The binder covered a patch of the target, a clostridial nucleotidyl transferase of the AbiEii/AbiGii toxin family, where nonpolar helical side chains lay beside loops bearing charged ones. All structures and effects on binding described here came from computation rather than measurement.

Target sequence: MLDNLFRRAFRIIDASGIPEDEWAFGGGTVVALRFRHRESVDVDVFLSDAQLLTLLSPRLNEEAAAMTGDYVEMPHFVKLRFPEGEIDFIIAPCLTEICRERGTFVNREAWVETPEEIVIKK

Starting binder, a 93-residue minibinder: SYRELMSEFSVFKRLLSERGLYELRDETEEEFMEALNSARNGEELREGSLDFLFFLYMFFDENPDVHLDAETKRALVAFLNALRRYVPAAMAQ

Backbone model:
């Protein structure tokens, strides 16, 4: 169930204080939702600023720490594991001219990678 | 513009040919032209372009051994940028 993962992502990001314009949902899960393609249930969140990544780690993020102790932290990503799937916070720059657009996830608006950007990053 | 889009597609297609990526070249052209030629209005073009982009995503997902060199990837980026600009312009008309 992707809805729970999106709710967890929003709670963790809200706790981090990261501004809305610094992150976006993306990856194959967004493609699966647009085309109802069946893929593994993961939520990908892309950030451009590596300095913000640590604010999403259970080491510094109270919401993440309360939700899971099962995580991997590397210089370019933080992966959080939950019973219903994984949330990946990934440092990746925009590669296309218009790389994100507005989307709605669990009744909340957020930036999402454009289909063109998702294809290029694949 | 349409002219710009086709120019960028031609560059990408040529680079695929030069690298022997004939399956990707032929399937990309087929799917891209279907998206363009089947659309009767801007909304159908938007939907067709999404179907085309899904095809590209699935092609690379299903063919992990296919890799684009830096030049070919830049051409794909330029092509996709032109596509993104063209679809909104067509919808506005």
């Amino acid at each position: 169930m992707l809805d729970n993962l999106f709710r967890r992502a929003f709670r963790i990001i809200d706790a981090s204080g990261i501004p809305e314009d610094e992150w976006a949902f993306g990856g194959g899960t967004v493609v699966a939702l647009r085309f109802r393609h069946r893929e593994s249930v993961d939520v990908d969140v892309f950030l451009s600023d590596a300095q913000l990544l640590t604010l999403l780690s259970p080491r510094l993020n109270e919401e993440a720490a309360a939700m899971t102790g099962d995580y991997v932290e590397m210089p370019h990503f933080v992966k959080l594991r939950f019973p219903e799937g994984e949330i990946d916070f990934i440092i990746a720059p925009c590669l296309t001219e218009i790389c994100r657009e507005r989307g709605t996830f669990v009744n909340r608006e957020a930036w999402v990678e454009t289909p063109e950007e998702i294809v290029i990053k694949k | 513009s349409y002219r710009e889009l086709m120019s960028e597609f031609s560059v990408f297609k040529r680079l695929l040919s030069e690298r022997g990526l004939y399956e990707l070249r032929d399937e990309t052209e087929e799917e891209f032209m279907e998206a363009l030629n089947s659309a009767r209005n801007g909304e159908e073009l938007r939907e067709g372009s999404l179907d085309f982009l899904f095809f590209l995503y699935m092609f690379f997902d299903e063919n992990p051994d296919v890799h684009l060199d830096a030049e070919t990837k830049r051409a794909l980026v330029a092509f996709l940028n032109a596509l993104r600009r063209y679809v909104p312009a067509a919808m506005a008309q």

The binder's third helix lay across target Val31, Phe35, His37 and the stretch from Pro115 to Lys122. Its fifth helix met target Ile120 and the acidic Glu97, Glu101 and Glu116. Each mutant carried several binder replacements and was compared with the parent sequence, the best design up to that point.

The mutant S10Q/T28S/F54Y/V77A ranked level with the parent sequence. Binder Tyr54 kept the phenylalanine's packing on target Val31 and Phe35 but lost His37, and the smaller Ala77 still reached target Ile120. Positions 10 and 28 made no steady contact. The replacements were not kept.

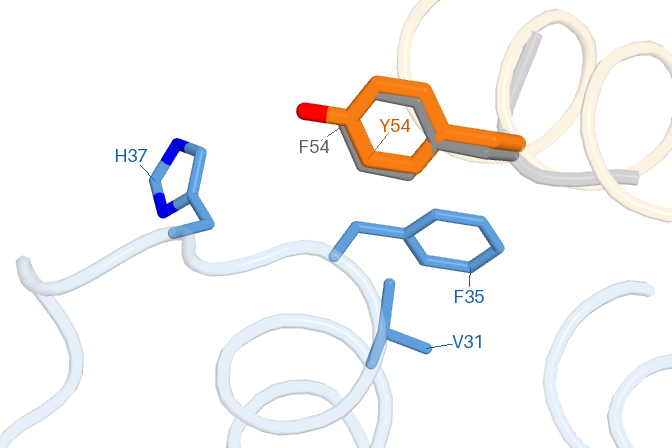
F54Y is shown with the old side chain in gray, the new one in orange, and target Val31, Phe35 and His37 in blue. Throughout, dashed lines are the polar contacts of just the one model drawn; a bond that most other predictions lack is treated as absent in the text.

L50Q/F54S/N81H/R85E was far less likely to bind, by the model, and had no reliable pose. It made polar both binder Leu50 and Phe54, which had covered target Phe35. It also put an acid where binder Arg85 had paired with target Glu97, plausibly turning attraction into repulsion.

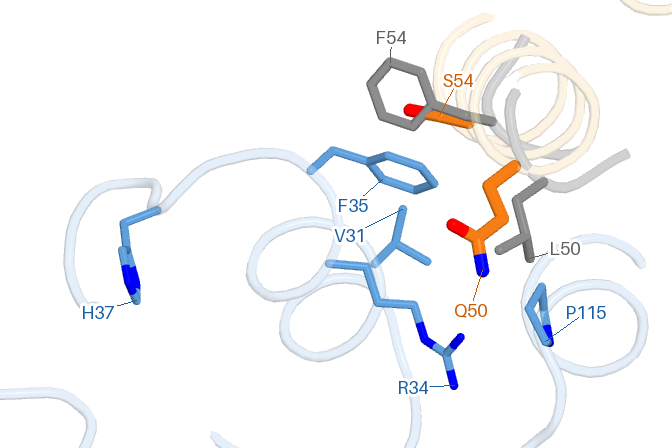
F54S and L50Q are shown with target Val31, Phe35, His37 and Pro115.

For F54Y/M58Q/A78K/N81D, the computed outcome was essentially unchanged. Neither Tyr54 nor Gln58 of the binder held its contact with target His37, suggesting that this contact was dispensable. Binder Asp81 preserved the hydrogen bond to the backbone of target Glu97 and added packing on Thr96, but brought like charges together.

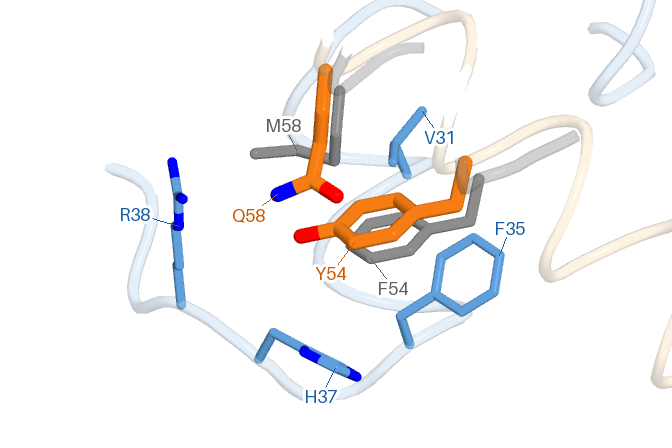
F54Y and M58Q are shown with target Val31, Phe35, His37 and Arg38.

E43K/R46H/F54L/N81D ranked lower than the parent sequence. Binder Leu54 touched only Phe35 of the target, giving up Val31 and His37, while Asp81 again sat near target Glu97. Positions 43 and 46 had no steady contacts. Reduced packing combined with charge repulsion may have been responsible.

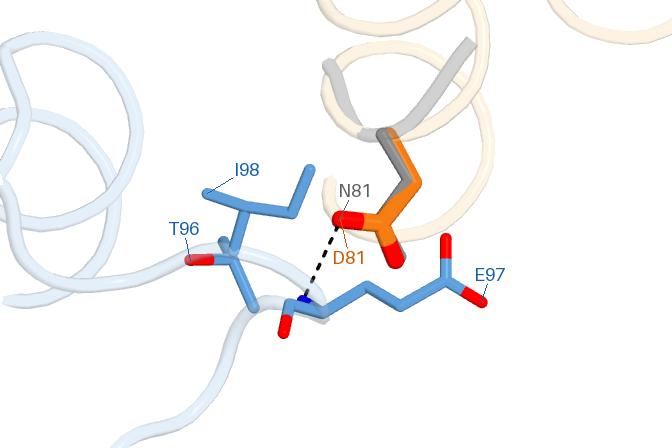
N81D is shown with target Thr96, Glu97 and Ile98.

K13L/E34D/F54L/R74Q was neither superior nor inferior by the score. Binder Leu54 again packed on target Phe35 alone, and the other replacements lay off the interface. An aromatic ring at position 54 was apparently unnecessary, and the leucine alone seemed unlikely to explain the preceding decline.

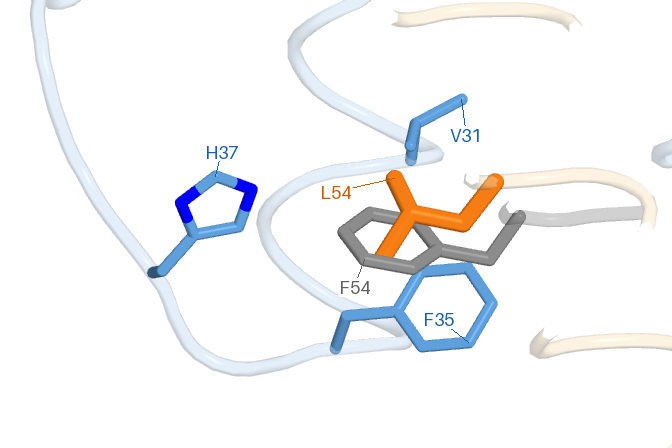
F54L is shown with target Val31, Phe35 and His37.

L53E/F54Y/M58N/N81T was computed to be strongly unfavorable, and the model could not place it with confidence. Binder Leu53 had rested on target Pro115, Glu116 and Val119. A glutamate there would bury a charge beside another acid, a likelier cause than the previously tolerated Tyr54, although Asn58 and Thr81 may have contributed.

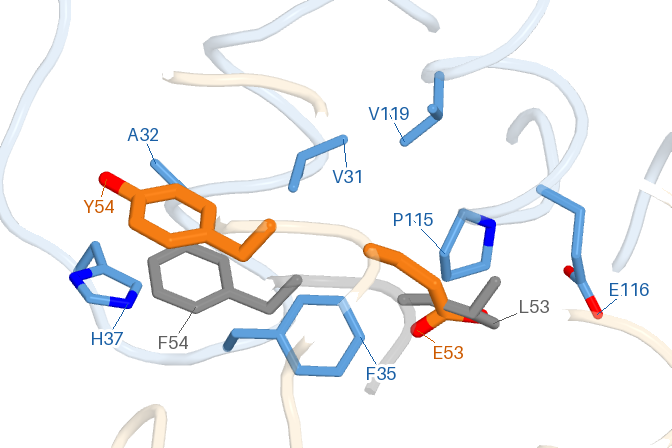
L53E and F54Y are shown with target Val31, Phe35, His37, Pro115, Glu116 and Val119.

K73Y/L76I/V77A/R84Y also ranked far lower, with no dependable pose. Binder Arg84 had packed along target Ile98 and Thr114 and formed salt bridges with Glu101 and Glu116, a charge pairing that tyrosine cannot supply. The other replacements reshaped the binder surface facing target Ile120, so the loss could not be assigned to Arg84 alone.

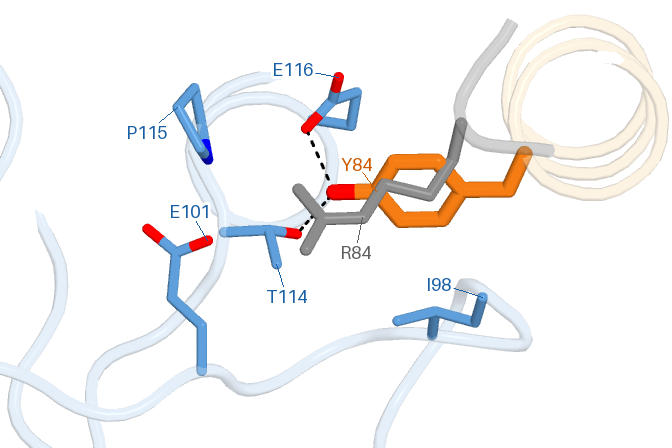
R84Y is shown with target Ile98, Glu101, Thr114, Pro115 and Glu116.

By the model, L50D/F54Y/A78R/N81D was about as likely to bind as the parent sequence. Binder Asp50 lost target Pro115 but stayed on Phe35 and formed a salt bridge with Arg34, which may have compensated. Binder Tyr54 hydrogen-bonded to target His37, whereas binder Arg46 and Asp81 lay near like charges on target Arg34 and Glu97, respectively. Position 78 remained out of contact.

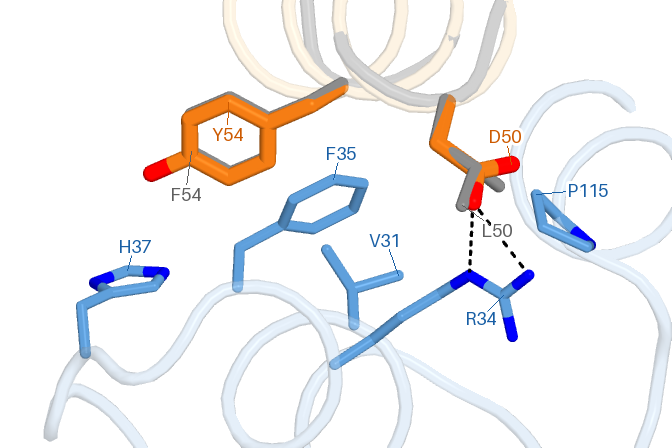
F54Y and L50D are shown with target Val31, Arg34, Phe35, His37 and Pro115.

L53N/F54I/D61Y/K73M was greatly inferior by the score, and its placement was uncertain. Binder Leu53 again gave way to a polar residue, probably a poor partner for target Pro115 and Val119. Tyrosine also removed the charge with which binder Asp61 had paired with target Lys122.

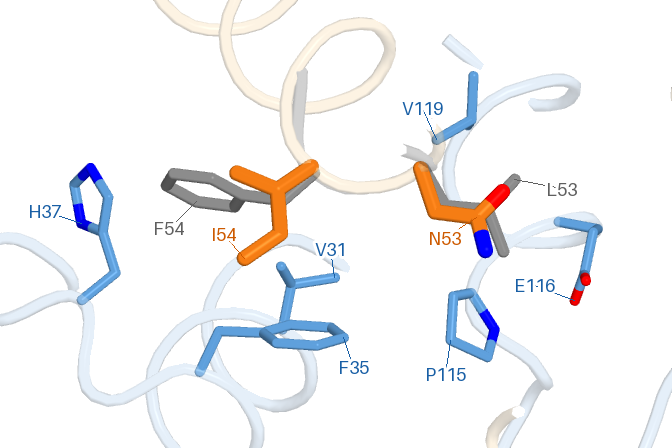
F54I and L53N are shown with target Val31, Phe35, His37, Pro115, Glu116 and Val119.

With L56M/Y57R/L76H/V77P, binding became far less likely, by the model, and no trustworthy complex emerged. Binder Tyr57 had packed on target Val31, Ile118 and Lys122, a nonpolar and basic setting that would seem ill suited to arginine. Binder Leu76 and Val77 had covered target Ile120, and proline could also have distorted their helix.

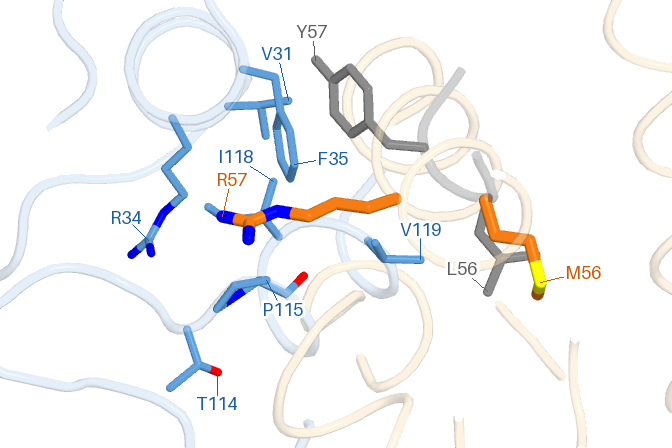
Y57R and L56M, laid onto the parent's pose, are shown with target Val31, Phe35, Ile118 and Val119.

F54W/M58R/D61Q/N81K ranked far below the parent sequence and lacked a convincing pose. The binder lost the acid that had paired with target Lys122 and gained an arginine near target His37, making it more positive opposite a basic region. Its bulkier Trp54 may also have crowded target Phe35.

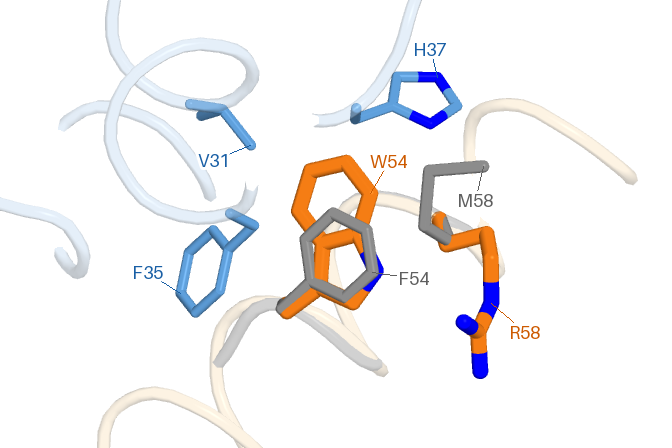
F54W and M58R, laid onto the parent's pose, are shown with target Val31, Phe35 and His37.

The computed effect of F54M/Y57G/D61N/K73E was severely unfavorable, leaving the binder's position unresolved. Glycine removed the ring of binder Tyr57 from target Val31 and Ile118 and probably weakened the helix. Asparagine kept the shape of binder Asp61 but not its charge, so both residues that had engaged target Lys122 were compromised.

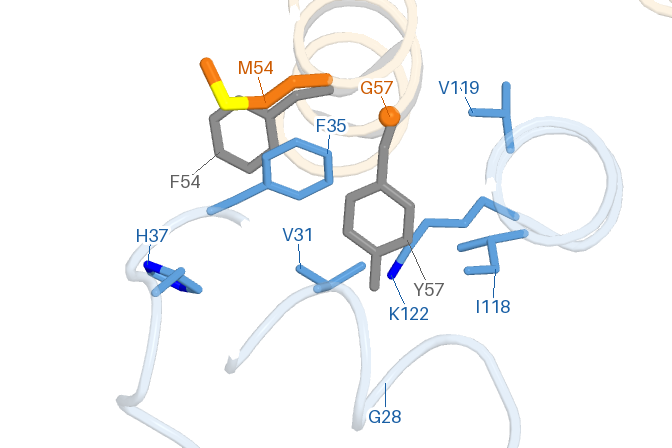
Y57G and F54M are shown with target Val31, Phe35, His37, Ile118 and Lys122.

E23D/E27Q/D51E/F54L left the ranking much as it was. Binder Asp51 had only grazed target Phe35, and Glu51 made no steady contact, nor did positions 23 and 27. Binder Leu54 once more rested on target Phe35 alone. The starting design remained the parent sequence.

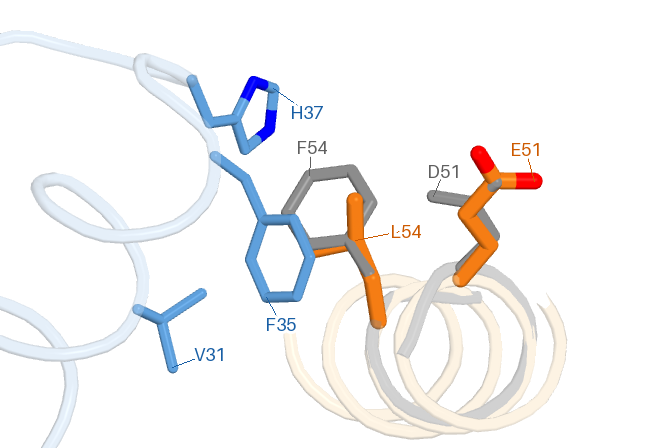
F54L and D51E are shown with target Val31, Phe35 and His37.

F54H/K73R/N81Q/R85M was much inferior by the score and could not be positioned reliably. Histidine offered target Val31 and Phe35 a more polar ring. Near target Glu97, methionine removed the salt bridge from binder Arg85, and the longer Gln81 may have missed the backbone hydrogen bond.

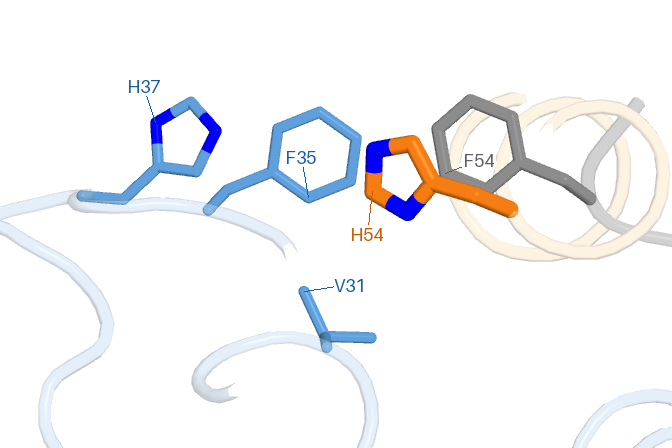
F54H is shown with target Val31, Phe35 and His37.

E31R/F59Y/L68R/L80F ranked higher and became the parent sequence. Only position 80 of the four touched the target, where phenylalanine covered Glu116, Val119 and Ile120 as leucine had. Binder Tyr57 and Phe60 now packed on target Val119 in place of Leu56, and binder His67 hydrogen-bonded to the backbone of target Lys122. The gain may have come from this repacking, but no replacement was isolated.

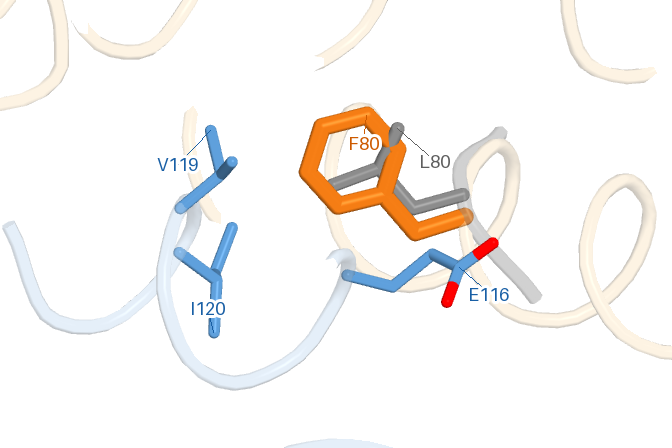
L80F is shown with target Glu116, Val119 and Ile120.

F54Y/F55W/F60L/F80L was computed to be roughly neutral and was not kept. Binder Tyr54 hydrogen-bonded to target His37, while Trp55 made no steady contact. Binder Leu60 only brushed target Val119, which Leu56 regained, and Leu80 lost target Ile120. That position 80 could revert without a clear penalty cautioned against crediting phenylalanine alone for the earlier gain.

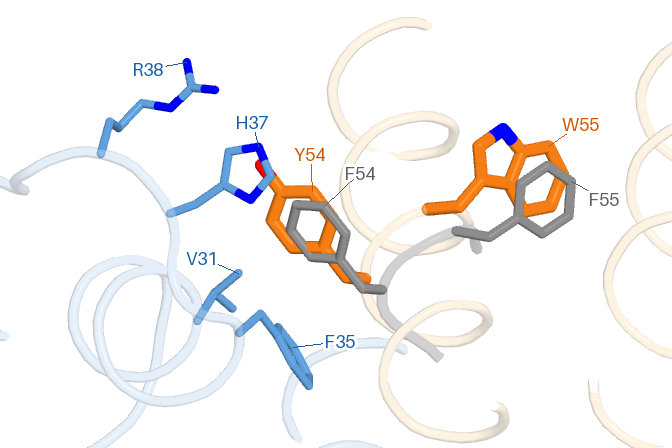
F54Y and F55W are shown with target Val31, Phe35, His37 and Arg38.

F12Y/F54L/H67L/P88A was more likely to bind, by the model, and was carried forward as the new parent sequence. Binder Leu67 exchanged the hydrogen bond to the target Lys122 backbone for packing on Ile120, and binder Phe60 reached Lys122. Leu54 touched only target Phe35, and positions 12 and 88 made no steady contact. Since F54L had accompanied no earlier gain, fuller burial of target Ile120 was a plausible, though unproven, explanation.

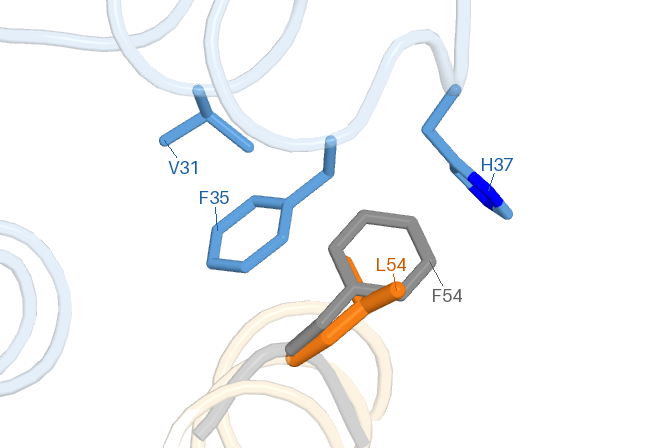
F54L is shown with target Val31, Phe35 and His37.

R46M/L54Q/L56F/R85L ranked below the new parent sequence. Binder Phe56 packed on target Val119, but Leu53 lost that contact. Binder Gln54 presented a polar group to target Phe35, and Leu85 barely reached target Ile98 after giving up the salt bridge with Glu97. These losses probably outweighed the added packing.

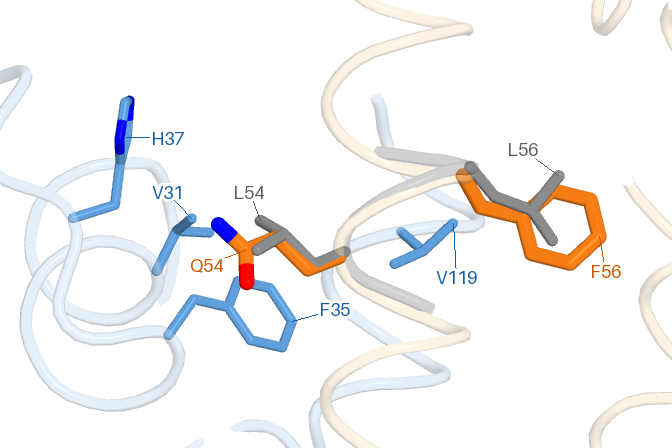
L54Q and L56F are shown with target Val31, Phe35, His37 and Val119.

M58S/L67E/K73F/V77W was far less likely to bind, by the model, and yielded no credible pose. Binder Leu67, Lys73 and Val77 had all packed on target Ile120, with Val77 also touching Thr96. Introducing a charge and two large rings probably disrupted this cluster, while Ser58 shortened the side chain facing target His37.

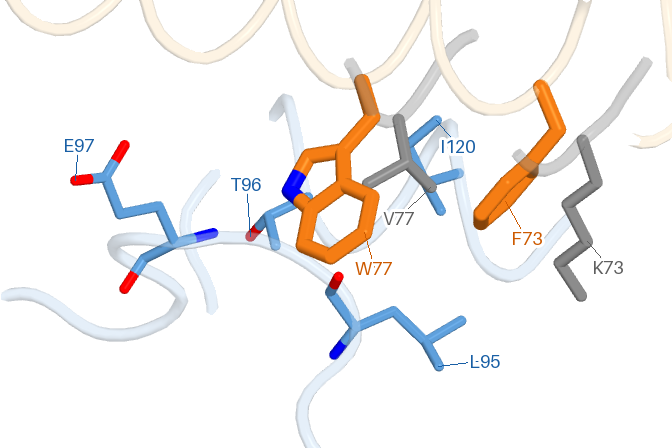
V77W and K73F are shown with target Leu95, Thr96, Glu97 and Ile120.

The best design overall combined E31R/F59Y/L68R/L80F with F12Y/F54L/H67L/P88A. It ranked above the starting binder and had a confidently predicted interface, in which binder Asp61 paired with target Arg38 as well as Lys122.

Final sequence: SYRELMSEFSVYKRLLSERGLYELRDETEERFMEALNSARNGEELREGSLDFLLFLYMYFDENPDVLRDAETKRALVAFFNALRRYVAAAMAQ

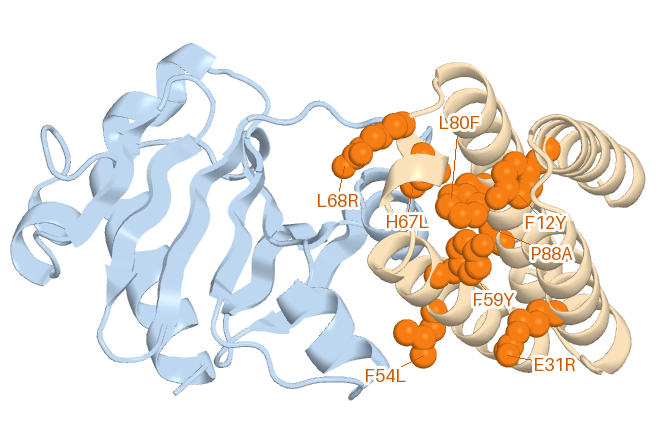
The final complex is shown with the target in pale blue, the binder in pale orange, and side chains that differ from the start as orange spheres.

The predictions favored a nonpolar center flanked by complementary charges, although replacements made in groups left each residue's role an inference. At the center, they favored binder Leu53 on target Pro115 and Val119, Tyr57 on Val31 and Ile118, and closely fitted side chains at binder positions 67, 76, 77 and 80 around Ile120. Target Phe35 accepted leucine, phenylalanine or tyrosine at binder position 54, and position 50 tolerated an acid within reach of target Arg34.

At the edges, the predictions favored binder Asp61 opposite target Lys122, Arg84 opposite Glu101 and Glu116, Arg85 opposite Glu97, and asparagine or sometimes aspartate at position 81 for the Glu97 backbone. The changes to avoid, on this computed evidence, were polar residues at binder position 53, loss of the Tyr57 ring, removal of those salt bridges, and acids, proline or several large rings in the cluster around target Ile120.